The target is a bacterial deaminase, with this sequence: MRDLVYYVATSLDGFVAGPRGEVDDFALDPRLLAELFERYPETCPAHLRGPLGVTGDARRFDTVVMGARTHQPALDAGLTSAYPHLDQHVVTHRELPDDPSVTRVEGDVVAHVTALRSAPGRDIWLCGGGDLAGQLVDLVDELQLKVNPVLLGEGVPLARLGYAGRAWRLADVERLPGDVVLLTYRRRDEGTS

The binder is a nanobody (VHH), which starts as: DVQLVESGGGLVQPGGSLRLSCAASGFTSGFKTMGWFRQAPGKEREFIGAIMIPLDVTYYAISERGRFTISRDNSKNTLYLQMNSLRPEDTAVYYCAAERRWDGFYFSEKSFDYWGQGTLVTVSS

Co-folded model of the target and the binder:
């Protein structure tokens, strides 16, 4: 099965964005971006690969899943997709422009992503946001959290969930430029505690 | 109290060159992006290119194909647009824009908070 990886920036206090979707408090550091896009060149928006000097081949993901609000900034900028090099699945009820790299997902998102995880291919990048991550949380195999040195106080939570403990196993900790920490957690089997 | 003031517009013959300037004044120290847009008569405003200031990286709309160059003078808080090989289709009002809030790696008109009044460029023989 393919891994579903939630790879996302978060604040120290667990928000992926401000209350209106603001991301301007997250680190914008050329050394950080160089390391992030060396790790996963496929996560650099295609129109910025040239300007940012990103030349590497995809290292992990061939597919990305995102919600409507995560996709909207590309549409607002006149693009049909930020990631035409990936198989892009956008969860939305709204019509989308025609784009061969984009599949509109309307309906049972859990069933859709379950089918993706069972199909042949490389790993799946869950881009966000917090509502979609909440819906898919029980399908996520790995969390990769780029913890930024900021408290937001409120915003879009990492995963919008009802209260229920879900245990994870720490797999890695990496210090990145810009006072960012990359935390990697894998799903814990309940019989191993 | 942020102001953006474009200058350098005017009449130029096809094939000519023109350099536009955008002087920024007021509280400008938090700008994440500065860029250029244009609007031809009867058309929607169109993105030309922008500088992502913290990254010191310039991005251009594909339609410009290397005829335009954006640069910035940090000491004078001035953005430039060098336009070469001008065509009648380049006739438009040219706007400088800036944003303090950064909306990821995208350059939608909606993300820019501050706008100049525009400078007219006319390309005609």
């Amino acid at each position: 099965m393919r891994d579903l990886v939630y790879y996302v920036a978060t604040s120290l206090d667990g928000f992926v964005a401000g209350p209106r979707g603001e991301v301007d408090d997250f680190a914008l550091d050329p050394r950080l971006l160089a390391e992030l896009f060396e790790r996963y060149p496929e996560t650099c928006p295609a129109h910025l690969r040239g300007p940012l000097g990103v030349t590497g081949d995809a290292r992990r993901f061939d597919t990305v899943v995102m919600g409507a609000r995560t996709h909207q900034p590309a549409l607002d900028a006149g693009l049909t997709s930020a990631y035409p090099h990936l198989d892009q699945h956008v969860v939305t009820h709204r019509e989308l422009p025609d784009d061969p790299s984009v599949t509109r997902v309307e309906g049972d998102v859990v069933a859709h992503v379950t089918a993706l995880r069972s199909a042949p291919g490389r790993d799946i990048w869950l881009c966000g946001g917090g509502d979609l991550a909440g819906q898919l949380v029980d399908l996520v195999d790995e969390l990769q959290l780029k913890v930024n040195p900021v408290l937001l106080g409120e915003g879009v939570p990492l995963a919008r969930l009802g209260y229920a403990g879900r245990a994870w196993r720490l797999a890695d900790v990496e210090r990145l430029p810009g006072d960012v920490v990359l935390l990697t957690y894998r799903r814990r089997d309940e019989g191993t505690s | 109290d942020v102001q953006l003031v474009e200058s350098g517009g005017g009449l130029v013959q096809p094939g000519g060159s023109l350099r536009l300037s955008c002087a920024a004044s007021g509280f400008t120290s938090g700008f994440k992006t500065m860029g250029w847009f244009r609007q031809a008569p009867g058309k929607e405003r169109e993105f030309i290119g922008a500088i992502m200031i913290p990254l010191d990286v310039t991005y251009y709309a594909i339609s410009e194909r290397g005829r335009f160059t954006i640069s910035r003078d940090n000491s004078k808080n001035t953005l430039y647009l060098q336009m070469n090989s001008l065509r009648p289709e380049d006739t438009a009002v040219y706007y400088c824009a800036a944003e303090r809030r950064w909306d990821g790696f995208y350059f939608s008109e909606k993300s820019f908070d501050y706008w100049g009044q525009g400078t007219l460029v006319t390309v005609s023989s």

The site is largely helical and hydrophobic. Target L28, P30, L33, F37, P45, H47, L48, P51 and L52 form one part, and P73, A74, A77, L79 and A82 another, with acidic residues such as D24 and D76 alongside. Numbering is sequential along each chain and follows no antibody scheme. All structures and outcomes are computed, so each statement about binding is a prediction from a modelled interface, not a measurement.

We begin with L55H in the binder's CDR2, where the leucine rests against target L28, P30 and L33. The predicted outcome is a large loss of affinity. No reliable bound arrangement emerges, so we cannot read off new contacts. A polar imidazole probably suits this hydrophobic cluster poorly.

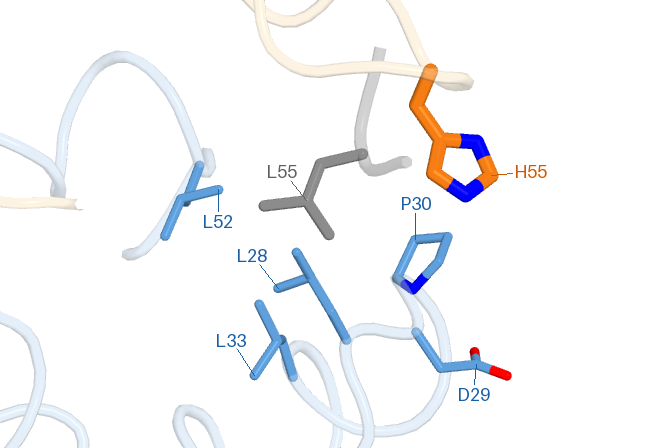
L55H is laid onto the earlier design's pose, with the old side chain gray, the new one orange, and target L28, P30 and L33 among the residues in blue. Here and below, any dashes link polar atoms that lie close in one sampled model; only those that persist from model to model count as bonds in the text.

The next variant combines V57M, W102M and F107W. Binder V57 touches target P51 and L52, while in CDR3, W102 lies against target L28 and F107 grazes target L48 and A77. The binder bearing these mutations is predicted to stick far worse than the running best, still the starting design. Its placement is uncertain, and no single mutation can take the blame.

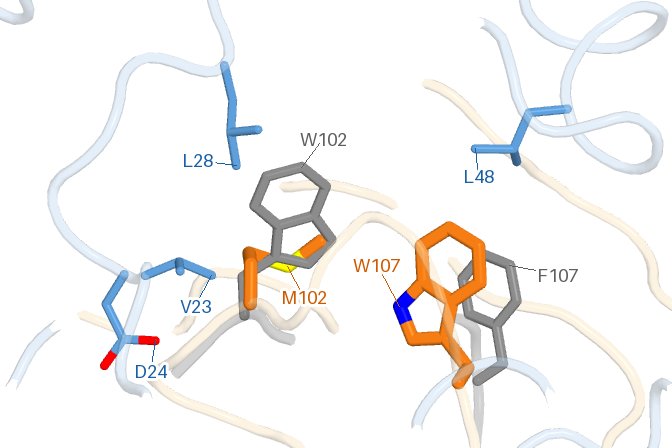
W102M and F107W are shown with target V23, D24, L28 and L48.

F107G, on its own, removes the ring that brushes target L48 and A77. Due to this mutation, the modelled interaction is severely undermined, with no dependable pose. Such faint contacts hardly explain the result. The ring may support the shape of CDR3, which glycine would loosen.

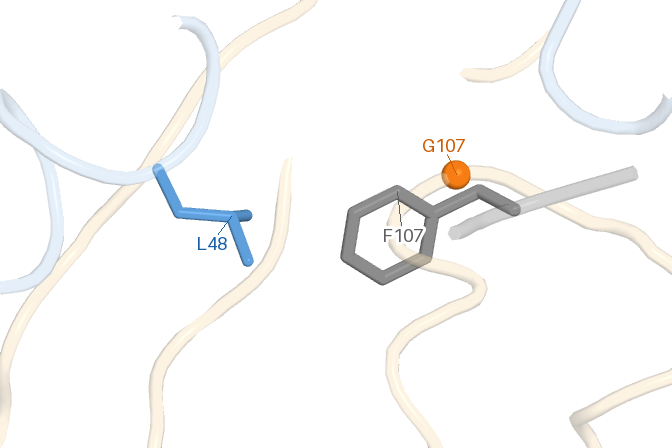
F107G is shown beside target L48.

Y59N replaces a CDR2 tyrosine that lies across target H47, L48 and P51. The prediction is a large loss of affinity. The variant cannot be placed with confidence, plausibly because a short amide cannot cover the surface that the ring does.

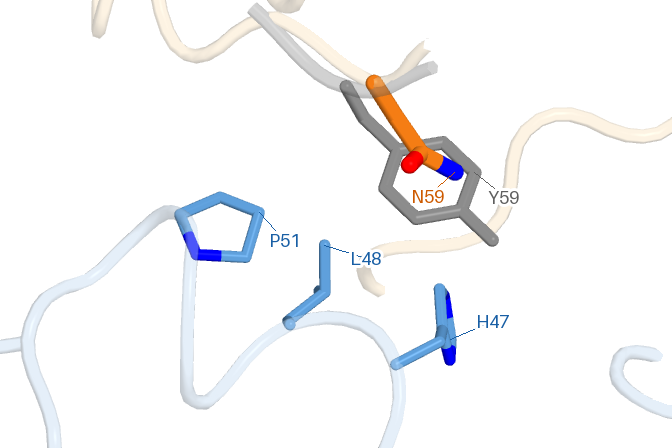
Y59N is shown with target H47, L48 and P51.

P54V changes a CDR2 proline that touches target L28. This binder is predicted to stick better than the running best, and P54V is carried forward. Valine meets the same leucine, so the contacts leave the gain unexplained. It may fit more snugly, or free the backbone from proline's constraint.

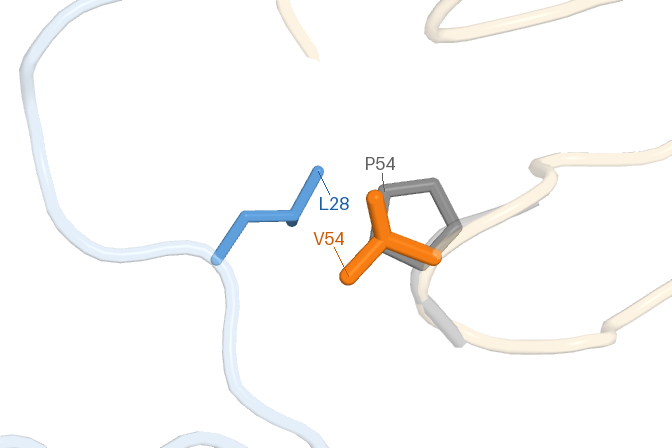
P54V is shown beside target L28.

F31L alters a CDR1 residue with no lasting target contact. The computed interaction is essentially undisturbed, and the mutation is not kept. Leucine does not engage the target either, which probably explains the indifference.

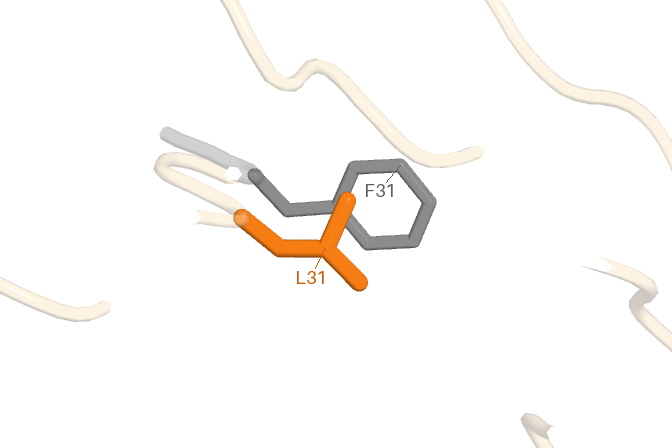
F31L is shown with no target residue close enough to draw.

R100S removes a CDR3 charge that has no steady partner on the target. The predicted outcome is no appreciable change in affinity, and R100 stays. Serine also finds no partner, suggesting that this charge contributes little.

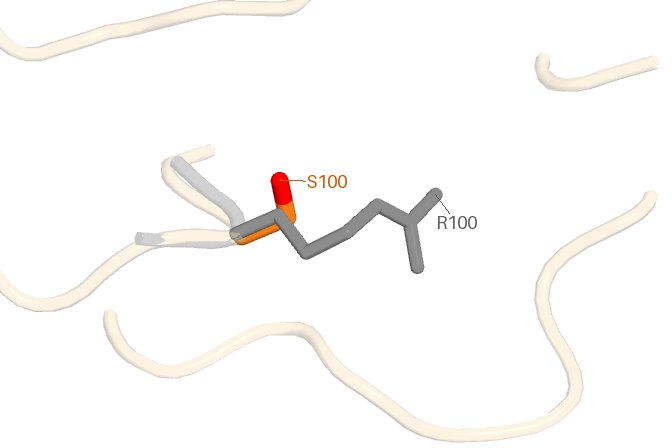
R100S is shown without target residues, as none lies near enough.

Y106L changes a CDR3 tyrosine nestled among target H47, P73, A74, A77, L79 and A82. The resulting binder is expected to stick far worse than the running best. Leucine retains target H47, P73 and A74 but misses the rest. Hydrophobicity alone seems insufficient without the reach and flat face of a ring.

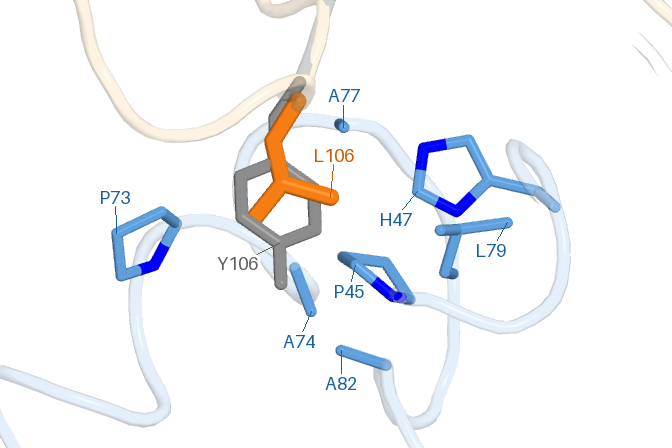
Y106L is shown with target H47, P73, A74, A77, L79 and A82.

Y59F takes the hydroxyl off a tyrosine that, in the running best, touches target H47 and L48. Due to Y59F, the modelled interaction is undermined, and tyrosine stays. The new ring lies against target P51 instead, while binder F105 trades target P45 for L28. The hydroxyl may help seat the ring, though no hydrogen bond to the target is evident.

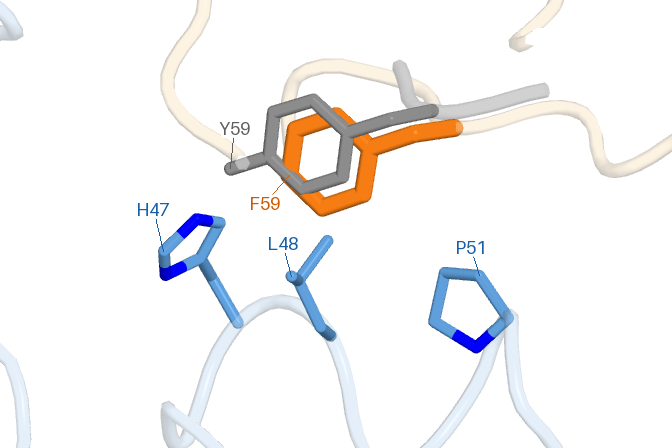
Y59F is shown with target H47, L48 and P51.

Y106N puts a small amide in place of the ring that spans target H47 and the patch from P73 to A82. The prediction is a large loss of affinity. Asparagine forms a hydrogen bond to target D76 but gives up the ring's packing. Binder F105 also loses target L33 and P45, along with its backbone hydrogen bond to H47. A new polar contact apparently cannot repay the loss of an anchor that also steadies its neighbour.

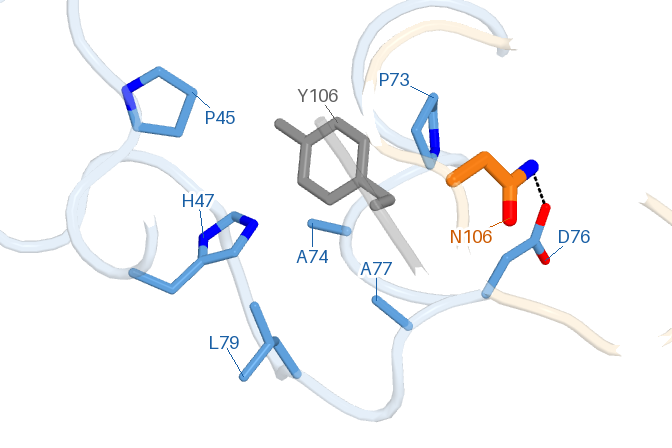
Y106N is shown with target H47, P73, A74, D76, A77 and L79.

V57A trims the CDR2 valine that touches target P51 and L52. The binder bearing it is predicted to stick better than the running best, so V57A joins P54V. Alanine keeps only target P51, but binder L55 now reaches target L52, and binder M52 meets target L48. The smaller side chain probably lets the surrounding loop settle closer.

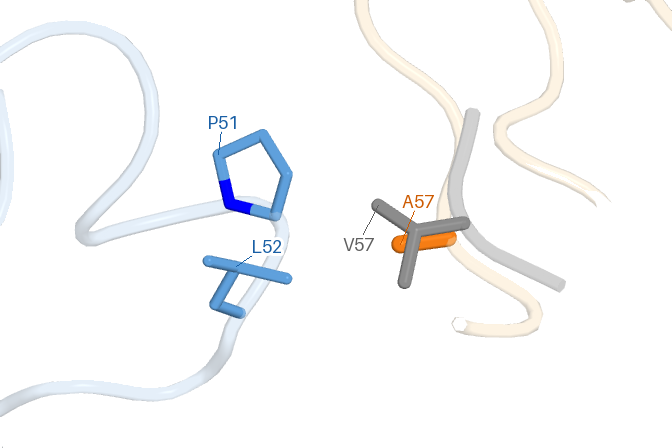
V57A is shown with target P51 and L52.

Y106K exchanges the tyrosine contacting target H47, P73, A74, A77, L79 and A82 for a flexible, charged chain. With this mutation, the computed interaction is severely undermined. Lysine holds only target P73, binder M52 loses target L48, and binder F105 loses target L33 and P45. This mostly nonpolar pocket seems to need a ring, and lysine forms no salt bridge with nearby target D76 to compensate.

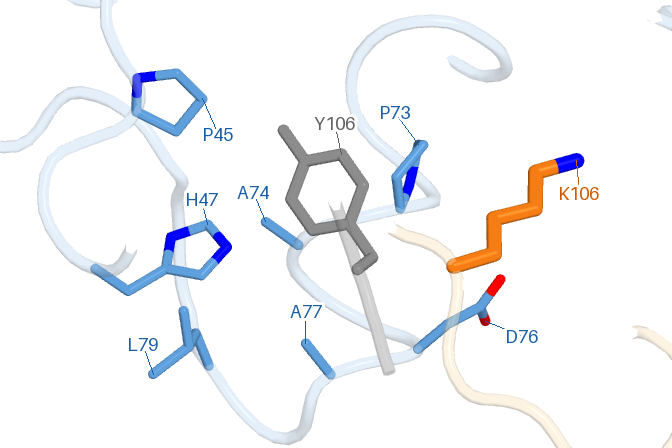
Y106K is shown with target H47, P73, A74, D76, A77 and L79.

Now consider T58I, Y106F and S108R together. Binder T58 skims target P51, binder Y106 fills the pocket just described, and binder S108 touches target D76. The predicted outcome is a gain of affinity, and all three are carried forward. I58 still only skims the proline, and F106 keeps the ring's partners except target A77. R108 lies along target P73 and D76 and forms a salt bridge with the aspartate, while binder F107 settles against target L48. The charge pair is an attractive explanation, but this variant does not isolate it.

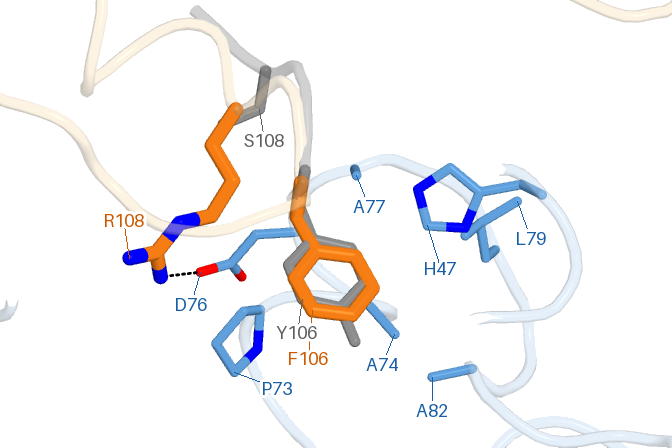
Y106F and S108R are shown with target H47, P73, A74, D76, A77, L79 and A82.

Another variant brings together E99T, F106Y and R108A in CDR3. E99 has no stable target contact, F106 occupies the pocket beside target H47, and R108 pairs with target D76. This binder is expected to stick far worse than the running best. T99 stays off the target, Y106 misses target L79, and A108 touches target D76 and A77 without a salt bridge.

The changes spread further. Binder R101 loses its salt bridge to target D24, binder Y59 loses target L48, and binder F105 loses target L33. In exchange, binder K32 touches target L28 and hydrogen bonds to the backbone of target D24, and binder M52 reaches target P51. The missing salt bridges plausibly outweigh these additions, though the mutations' effects cannot be separated.

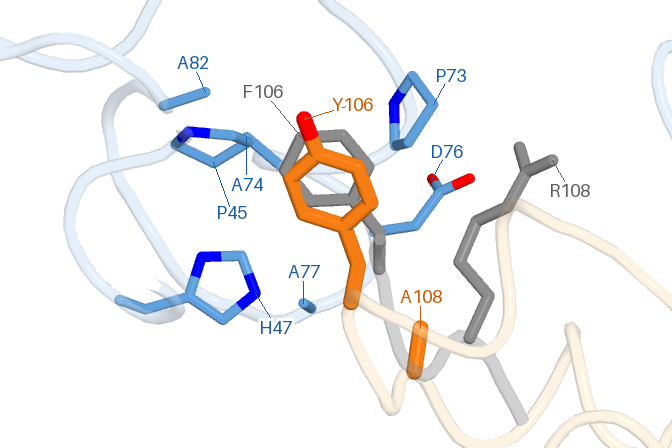
F106Y and R108A are shown with target H47, P73, A74, D76, A77 and A82.

I58T, R108S and S111G restore two starting residues and add a CDR3 glycine. Beforehand, I58 brushes target P51, R108 engages target P73 and D76, and S111 has no regular partner on the target. Due to these mutations, the modelled interaction is undermined, and none is kept. Contacts at binder positions 58 and 111 are unchanged, but S108 merely touches target D76, and binder F107 loses target L48. This again fits a useful salt bridge from R108, although glycine may also loosen the loop.

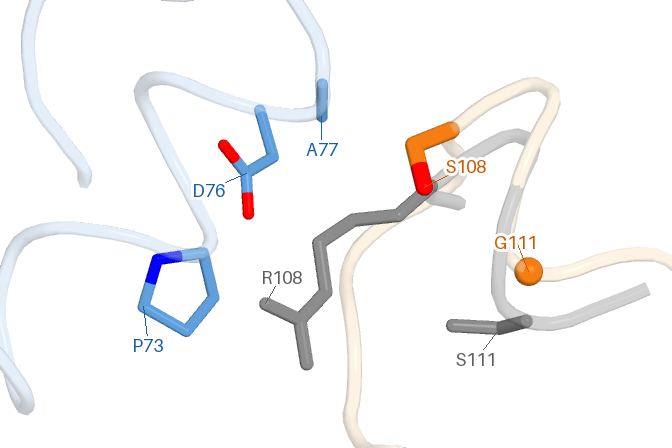
R108S and S111G are shown with target P73, D76 and A77.

F31L now returns on the updated running best, where the phenylalanine still lacks a steady target contact. The prediction is about the same affinity, and F31 stays. Leucine again remains out of contact, as expected of a position outside the interface.

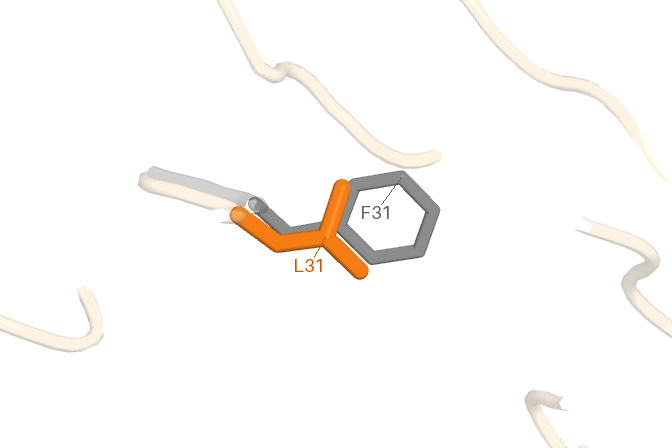
F31L is shown with no target residue in drawing range.

T33D introduces a negative charge at a CDR1 position with no persistent target contact. The binder bearing it is predicted to stick about as well as the running best, and the mutation is not adopted. Aspartate finds no target partner, probably why the charge is tolerated. Binder F107 loses its packing against target L48, apparently at little cost.

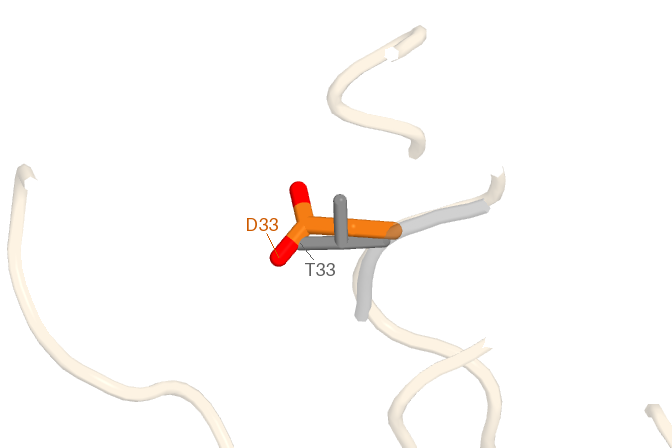
T33D is shown with no target residue near enough to draw.

The best design overall carries P54V, V57A, T58I, Y106F and S108R. Its interface is modelled with confidence, and it is predicted to bind far better than the start. Its sequence is: DVQLVESGGGLVQPGGSLRLSCAASGFTSGFKTMGWFRQAPGKEREFIGAIMIVLDAIYYAISERGRFTISRDNSKNTLYLQMNSLRPEDTAVYYCAAERRWDGFFFREKSFDYWGQGTLVTVSS

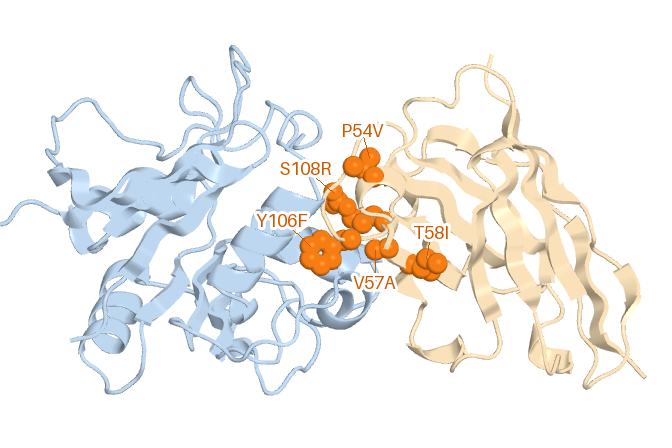
The whole final complex is shown with the target pale blue, the binder pale orange, and side chains that differ from the start as orange spheres.

What, then, does this target want? In CDR2, the predictions favor nonpolar side chains of the appropriate size: valine at 54 against target L28, leucine at 55 among target L28, P30, L33 and L52, and a small alanine at 57 beside target P51. At binder position 59 they favor tyrosine, hydroxyl included, over target H47, L48 and P51.

In CDR3, the favored design combines aromatic packing with positive charge. Binder F105, never itself mutated, covers target L33, F37, P45 and L48 and makes a backbone hydrogen bond to H47, while binder W102 covers target D24 and L28. Position 106 calls for an aromatic ring, and 107 is best left as phenylalanine. Binder R108 and K110 pair with target D76, and binder R101 with target D24, though none of these charges is tested alone.

The predictions argue against histidine at binder position 55, asparagine or phenylalanine at 59, nonaromatic residues at 106, glycine at 107, and combinations that remove R108. The mutations tried at binder positions 31, 33 and 100, which lack steady target contacts, offer no predicted gain.